# Substitutions in an antibody Fv against a RAMA domain-containing protein

The target was a RAMA domain-containing protein from Bradyrhizobium: MSNSITFNVTDPVLAMQVAELIARYEGKSTAPKAEQQPTEGNKPLVGITNGRRVEIPHGEQLWHNYLGTDLHATVENGMIRFEDKIYDSPSKAALVAGLTVNKSCNTPNGYKWWNVKRDGKWIPIEKLAE

The starting Fv, numbered sequentially along each chain, was: VH: EVKLEESGGGLVQPGGSMKLSCAASGFSIKNYYMDWVRQSPEKGLEWVAEIVNRNGKIAIHYAESVKGRFTVSRDDSKSSVYLQMNSLRAEDTGIYYCSGAVFFYWGQGTLVTVSA VL: QVVLTQSPGIMSASPGEKVTITCSASSSVSNIYWFQQKPGTSPKLWIYSTSNLASGVPARFRGSGSGTSYSLTISRMEAEDAATYYCQQGSKNYVTFGGGTKLEIK

Predicted starting complex, target first:
Amino acid sequence: MSNSITFNVTDPVLAMQVAELIARYEGKSTAPKAEQQPTEGNKPLVGITNGRRVEIPHGEQLWHNYLGTDLHATVENGMIRFEDKIYDSPSKAALVAGLTVNKSCNTPNGYKWWNVKRDGKWIPIEKLAE
Amino acid sequence: EVKLEESGGGLVQPGGSMKLSCAASGFSIKNYYMDWVRQSPEKGLEWVAEIVNRNGKIAIHYAESVKGRFTVSRDDSKSSVYLQMNSLRAEDTGIYYCSGAVFFYWGQGTLVTVSA
Amino acid sequence: QVVLTQSPGIMSASPGEKVTITCSASSSVSNIYWFQQKPGTSPKLWIYSTSNLASGVPARFRGSGSGTSYSLTISRMEAEDAATYYCQQGSKNYVTFGGGTKLEIK
């Protein structure tokens, strides 16, 4: 909701009114990821699956088709952005993404669940382990 | 930014009918569960109905308290969900929320008051 | 159908105090979701699939449990945590919410 705020005082009442308007919109909100987005660093996502190291560059696109729905995510500074939220592991991102489509989604293995494009094909990110 | 906006609430007499709408923006409802949940002081949050259309296959379920009286529907081309409420009773009074993607998204709610 | 019973119905906690809210199911469920609601606002997903914090939820929150017994714990109460908390379970063809726990700050 957009707000039109008119002030003509410089006292604590003005501060309280602005704070009340902001609180409805963003006070105890889950802050938009743009507000919380790191301003530096292009770290790759690094993880261990089945004892092997997987590394995925910052900016890589991830994809999974789940029950007919294409779900997209992006590697961002060592984490995974799905929609407007950031998750610290492939499995957490996969569970959240799957739950938006299927309420019975059960703890997917994110390294098998997410795909990355290599040589024109989408392959599970675990295949990047060597 | 995802936004769900309910409309159509108001005052209605017992036995009457009312249709609620939920418009989605910033979010395609295609292939996602969409739900109606209502809230009253007596019962708190109470699930009302769910609808999902997955590649043309529609699944719909209702709470026992509304089955036979309420009909949920969707129009994916308009990114909208509807709740037709018939034979309304005093206990149907409450704030009706539209919710999406298995309760990850919620609208602001619309008030339905059933009173003589 | 599964009935979810939350306890307590209402409670107060001082800043810094540990808070535990329980959700008991009448029969075994696979997972419990938790929602936070403040007056005049819509519910917000707070904890999903029993123990996973929704994005933006402070780390002082923890969800746990299995079977018929689930809980939401706040390790150190803060004023902003004052709200009503609802647990929820989803079955194949229906959804059930708990009655809510109103948490107040002293």

All structures and binding outcomes here are predictions, with no affinity measurements behind them.

## 1. VH positions 55 and 105

N to S at VH position 55 (CDR-H2) and Y to M at VH position 105 (CDR-H3) together gave a predicted loss. Neither the start nor this variant docked convincingly, so contacts could not explain it. The start remained the working design.

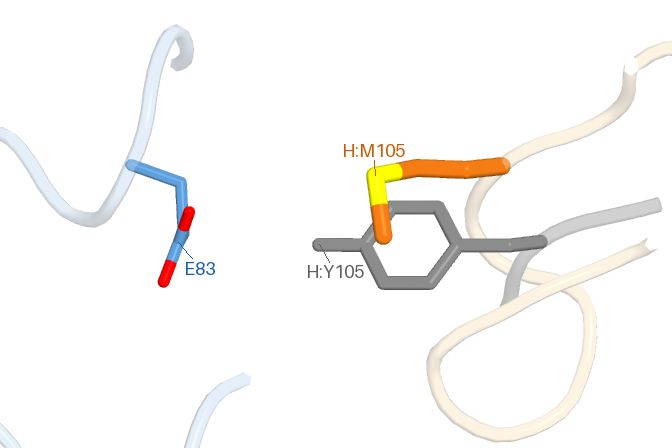
Y to M at VH position 105 with target E83; close-ups show the old side chain gray, the new one orange and target residues blue. Each close-up shows one of several predicted models, with close polar atoms joined by dashes; the description keeps to bonds found in a majority of the models.

## 2. VH positions 31 and 50

N to D at VH position 31 (CDR-H1), with E to I at VH position 50 (CDR-H2), was predicted to be deleterious. The pair moved a negative charge between loops, but the pose stayed too uncertain to interpret. Both were dropped.

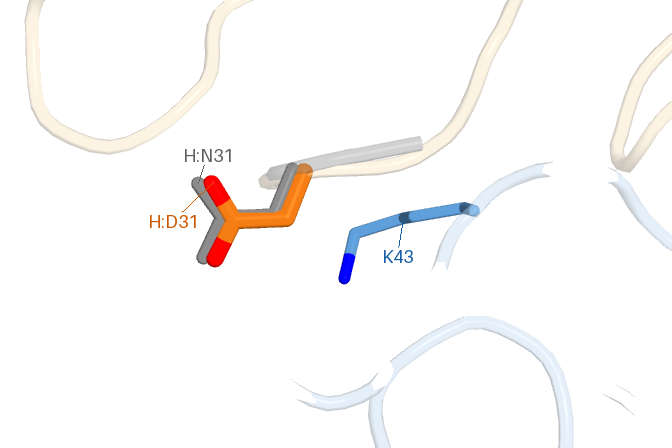
N to D at VH position 31 with target K43, the old binder overlaid on the new pose.

## 3. VH positions 55 and 104

A predicted loss followed N to L at VH position 55 and F to L at VH position 104 (CDR-H3). No reliable pose emerged to show why, and neither was kept.

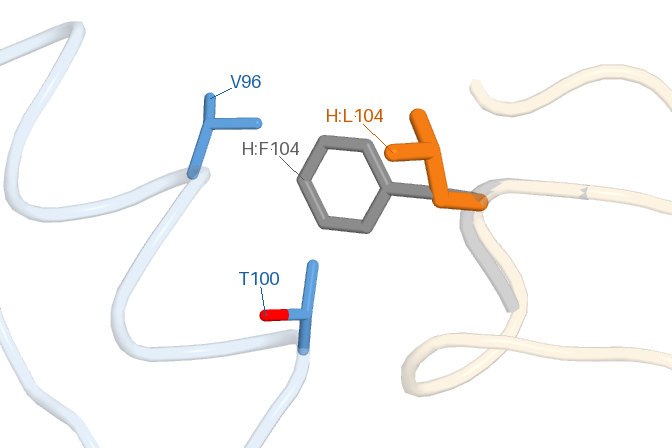
F to L at VH position 104 with target V96 and T100, the old binder overlaid on the new pose.

## 4. VH position 104 and VL position 48

F to I at VH position 104 and Y to N at VL framework position 48 were jointly predicted to be deleterious. Each removed an aromatic ring, but docking remained unresolved and revealed no cause. The start was retained.

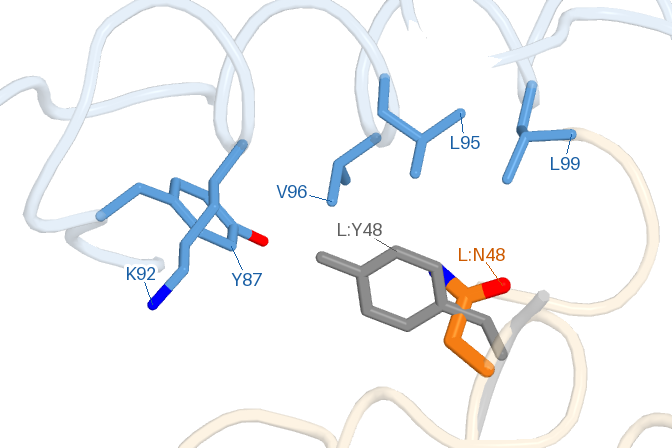
Y to N at VL position 48 with target Y87, K92, L95, V96 and L99.

## 5. VH position 102

V to I at VH position 102 (CDR-H3) produced a predicted gain. The Fv now had a credible pose, with the isoleucine against target T100, V101, N102 and K103, where a helix runs into a loop. Its extra carbon probably improved the nonpolar fit there. This variant became the working design.

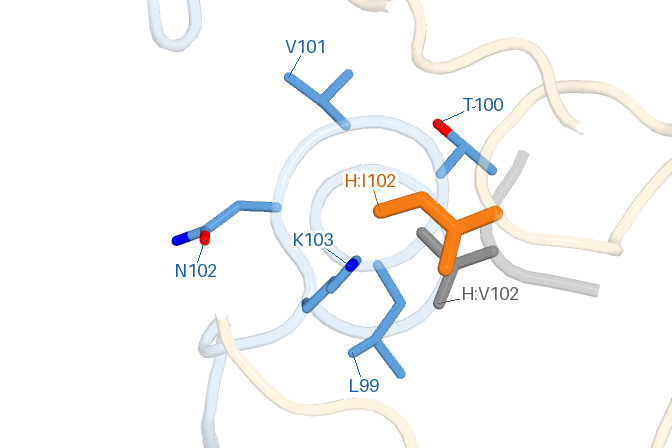
V to I at VH position 102 with target L99 through K103.

## 6. VH position 54

R to S at VH position 54 (CDR-H2) caused a large predicted loss. The arginine had rested against target L67 and hydrogen-bonded to the backbone of target V101. Serine was probably too short to do either, and the pose became uncertain. Arginine stayed.

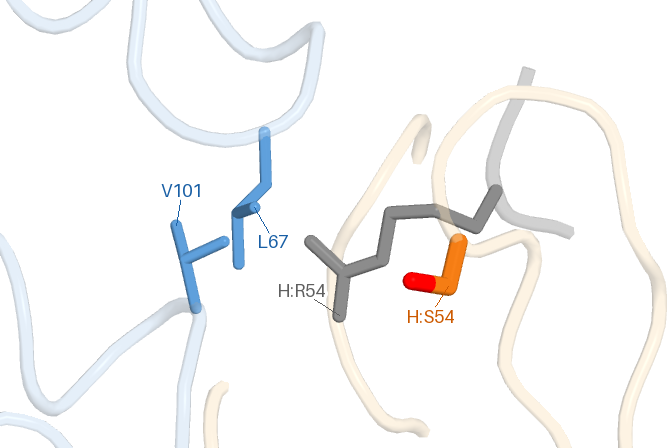
R to S at VH position 54 with target L67 and V101, the variant overlaid on the earlier pose.

## 7. VH position 32

Y to R at VH position 32 (CDR-H1) was predicted to be beneficial. The tyrosine had lain against target T69, T100 and V101. Arginine gave up T69, kept the other two and formed a salt bridge with target E83. The pose shifted, bringing VH V2 against target D84. Arginine plausibly suited this spot because its stem can pack while its tip pairs with an acid. It joined the working design.

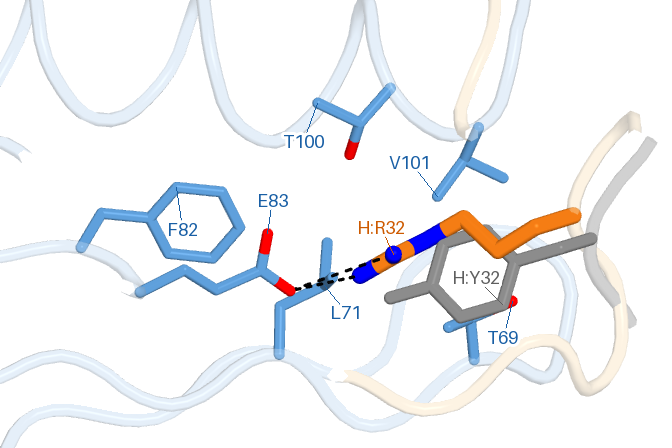
Y to R at VH position 32 with target residues including T69, E83, T100 and V101.

## 8. VH position 101

A to S at VH position 101 (CDR-H3) brought a predicted loss. Both residues touched target T100, but the pose moved. VH N31 lost its hydrogen bond to the target G68 backbone, and VH R32 left target V101. The added hydroxyl may have disturbed a close fit, and alanine was kept.

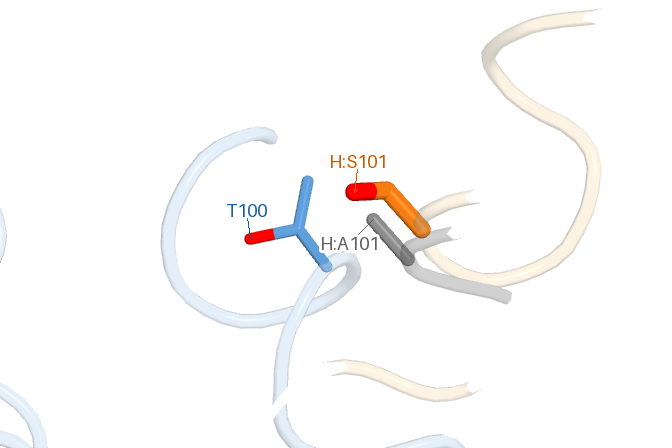
A to S at VH position 101 with target T100.

## 9. VH position 32 and VL position 33

R to L at VH position 32, combined with Y to S at VL position 33 (CDR-L1), was predicted to be strongly deleterious. No dependable pose remained. Leucine could not form the salt bridge to target E83, whereas the VL tyrosine had only grazed target L99. The missing charge was a likely cause, though it was not isolated. Both were rejected.

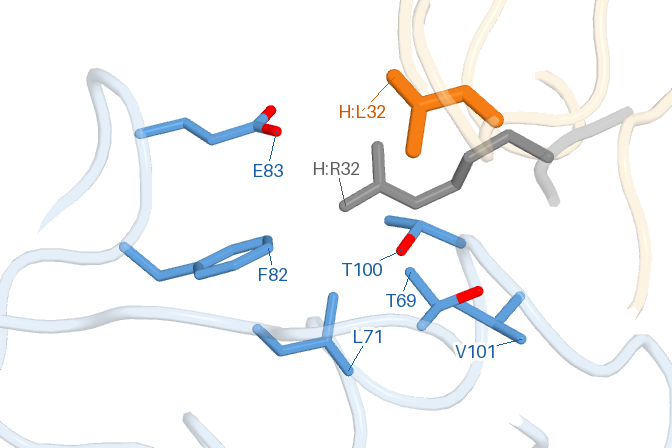
R to L at VH position 32 with target residues including E83, T100 and V101.

## 10. VH position 101

For A to H at VH position 101, the result was a predicted loss. Histidine kept the contact with target T100 and hydrogen-bonded to target E83. In the shifted pose, VH R32 gained a hydrogen bond to T100 and VH Y33 met target V101. However, VH R32 lost its salt bridge and its V101 contact, and VH N31 lost its bond to the target G68 backbone. As with serine, a larger, more polar residue seemed to unsettle CDR-H1, so alanine stayed.

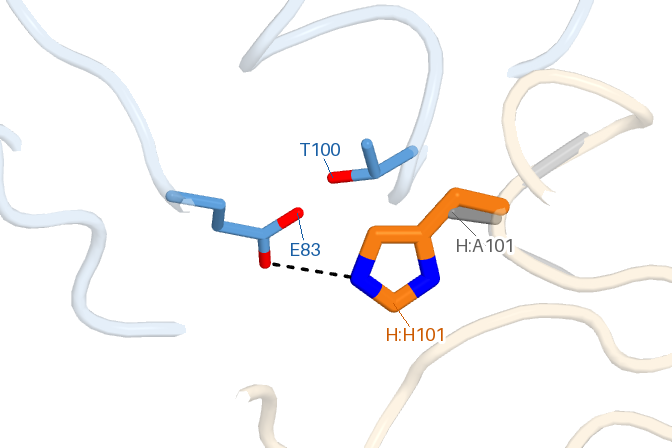
A to H at VH position 101 with target E83 and T100, the old binder overlaid on the new pose.

## 11. VH position 32 and VL position 55

R to K at VH position 32 and S to G at VL position 55 (CDR-L2) led to a large predicted loss. The arginine had engaged target E83, T100 and V101, and the serine target K85 and Y87; the variant could not be placed reliably. Lysine kept the charge but lacked arginine's flat, multi-donor tip, while glycine removed a contacting side chain. Either could have mattered, and neither was kept.

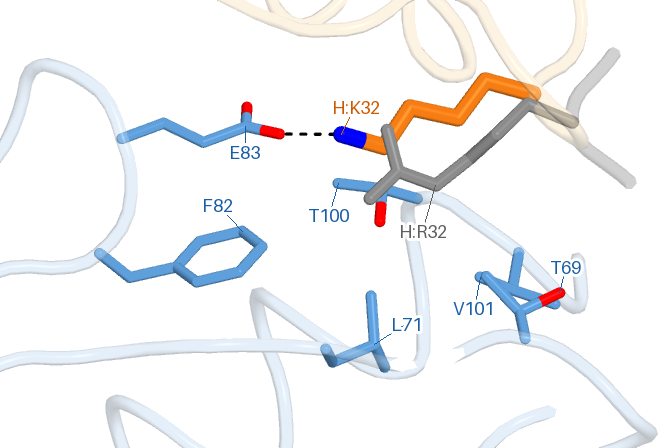
R to K at VH position 32 with target residues including E83, T100 and V101.

## 12. VH position 105

Y to T at VH position 105 was predicted to be strongly deleterious. Tyrosine had both leaned on target E83 and hydrogen-bonded to it. Threonine, presumably too short, made no lasting contact. As the pose shifted, VH Y33 reached target V101 and VH I102 reached target L99, but VH N31, R32 and I102 lost contacts with target G68, V101 and N102, respectively. Tyrosine was retained.

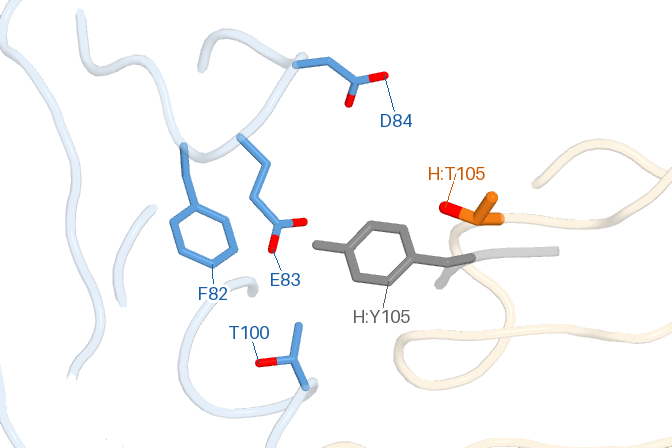
Y to T at VH position 105 with target F82, E83, D84 and T100.

## 13. VL positions 31 and 55

N to Y at VL position 31 (CDR-L1) and S to A at VL position 55 yielded a predicted gain. The asparagine had made no persistent contact, whereas the longer tyrosine brushed target K103. Alanine sat against the target strand at K85 and Y87, as serine had. The added reach may have helped, but this variant alone could not separate the two effects. Both entered the working design.

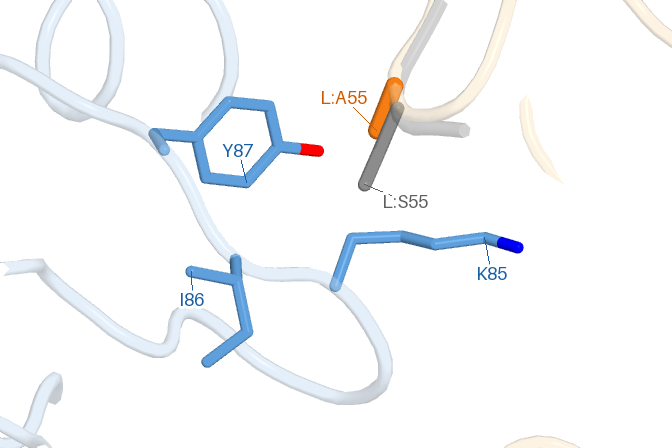
S to A at VL position 55 with target K85, I86 and Y87.

## 14. VH position 27

F to H at VH position 27 (CDR-H1) resulted in a predicted loss. Either ring only skimmed target E83, but VH R32 lost its packing and backbone hydrogen bond with target T100. Phenylalanine may have helped hold the loop in shape, and it was kept.

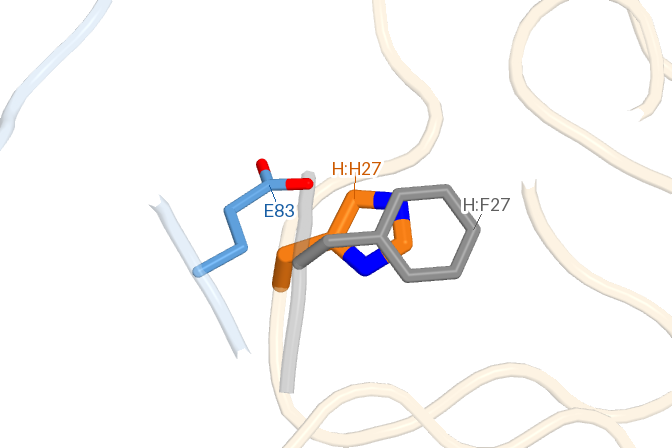
F to H at VH position 27 with target E83.

## 15. VH positions 32 and 104

A large predicted loss came with R to I at VH position 32 and F to M at VH position 104. The arginine had paired with target E83, hydrogen-bonded to target T100 and touched target V101. The phenylalanine had covered target V96, L99 and T100 on the helix. Isoleucine could offer no such polar bonds and methionine no rigid ring, so either might explain why the pose lost definition. Both were discarded.

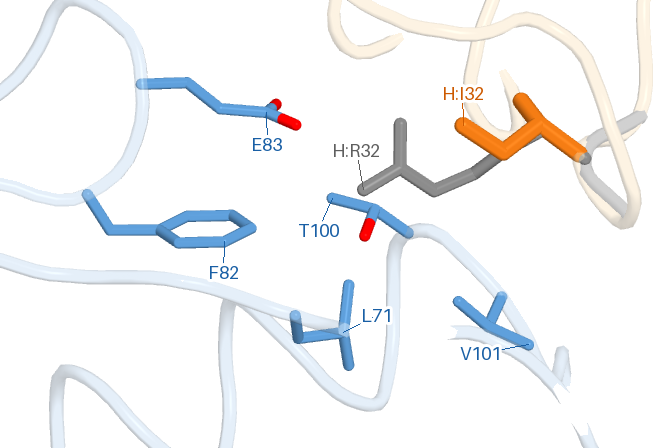
R to I at VH position 32 with target residues including E83, T100 and V101, the variant overlaid on the earlier pose.

## 16. VL position 90

G to I at VL position 90 (CDR-L3) was predicted to be beneficial. Glycine had no regular contact with the target, while isoleucine settled against target K103. Much of a lysine side chain is hydrocarbon, which probably made it a suitable partner. The substitution was carried forward.

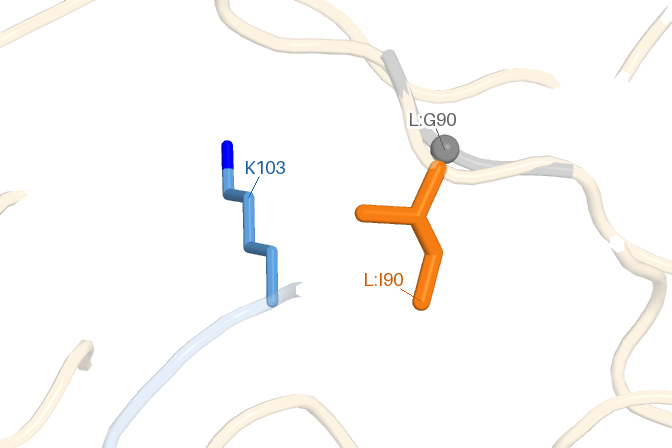
G to I at VL position 90 with target K103.

## 17. VL position 55

A to S at VL position 55 was predicted to be neutral. Serine kept the contacts with target K85 and Y87 and hydrogen-bonded to the target I86 backbone, while the VH V2 backbone bonded to target D84. These bonds may only have replaced bonds to water. This reversal suggested that VL Y31 accounted for the predicted gain in variant 13. Alanine stayed.

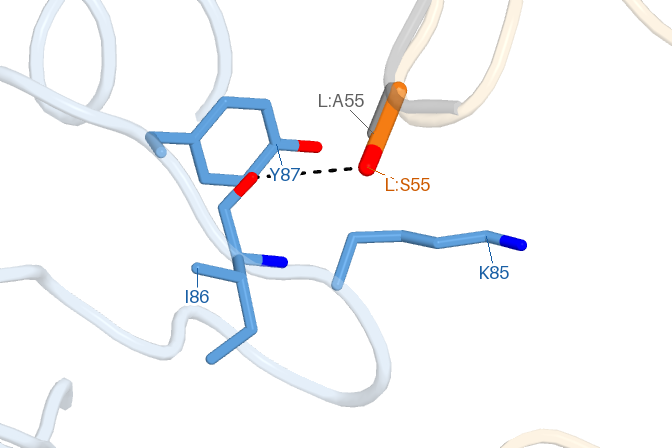
A to S at VL position 55 with target K85, I86 and Y87.

## The resulting design

Variant 16 was the best overall, with a large predicted gain over the start and a confidently modelled interface. It carried VH R32 and I102, and VL Y31, A55 and I90.

Its sequence was: VH: EVKLEESGGGLVQPGGSMKLSCAASGFSIKNRYMDWVRQSPEKGLEWVAEIVNRNGKIAIHYAESVKGRFTVSRDDSKSSVYLQMNSLRAEDTGIYYCSGAIFFYWGQGTLVTVSA VL: QVVLTQSPGIMSASPGEKVTITCSASSSVSYIYWFQQKPGTSPKLWIYSTSNLAAGVPARFRGSGSGTSYSLTISRMEAEDAATYYCQQISKNYVTFGGGTKLEIK

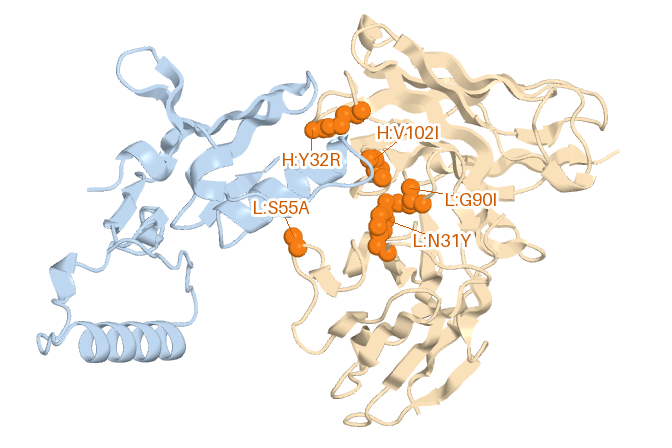
The final complex, with the target pale blue, the binder pale orange and side chains that differ from the start as orange spheres.

## What the predictions favored

Around target E83 and the helix end at T100 and V101, the predictions favored long side chains with hydrogen-bond donors: VH R32, R54 and Y105. VH F27 appeared to support the arginine at position 32, and VH position 101 did best with a small, nonpolar alanine.

At target K103, they favored nonpolar bulk from VH I102 and VL I90. In the final model this lysine also touched VH Y33, formed a salt bridge with VH E50, and hydrogen-bonded with VL Y31 and the backbone of VL S91 and K92. Aromatic VH F104 and VL Y48 covered the target helix around V96 and L99, though neither was varied alone. Beside target K85 and Y87, VL position 55 accepted alanine or serine.

The predictions argued against shortening VH R54 or Y105, putting histidine at VH position 27, or placing larger polar residues at VH position 101. Replacing VH R32 was also disfavored, although only paired substitutions tested it. New hydrogen bonds alone did not ensure a predicted gain, particularly when established contacts were displaced.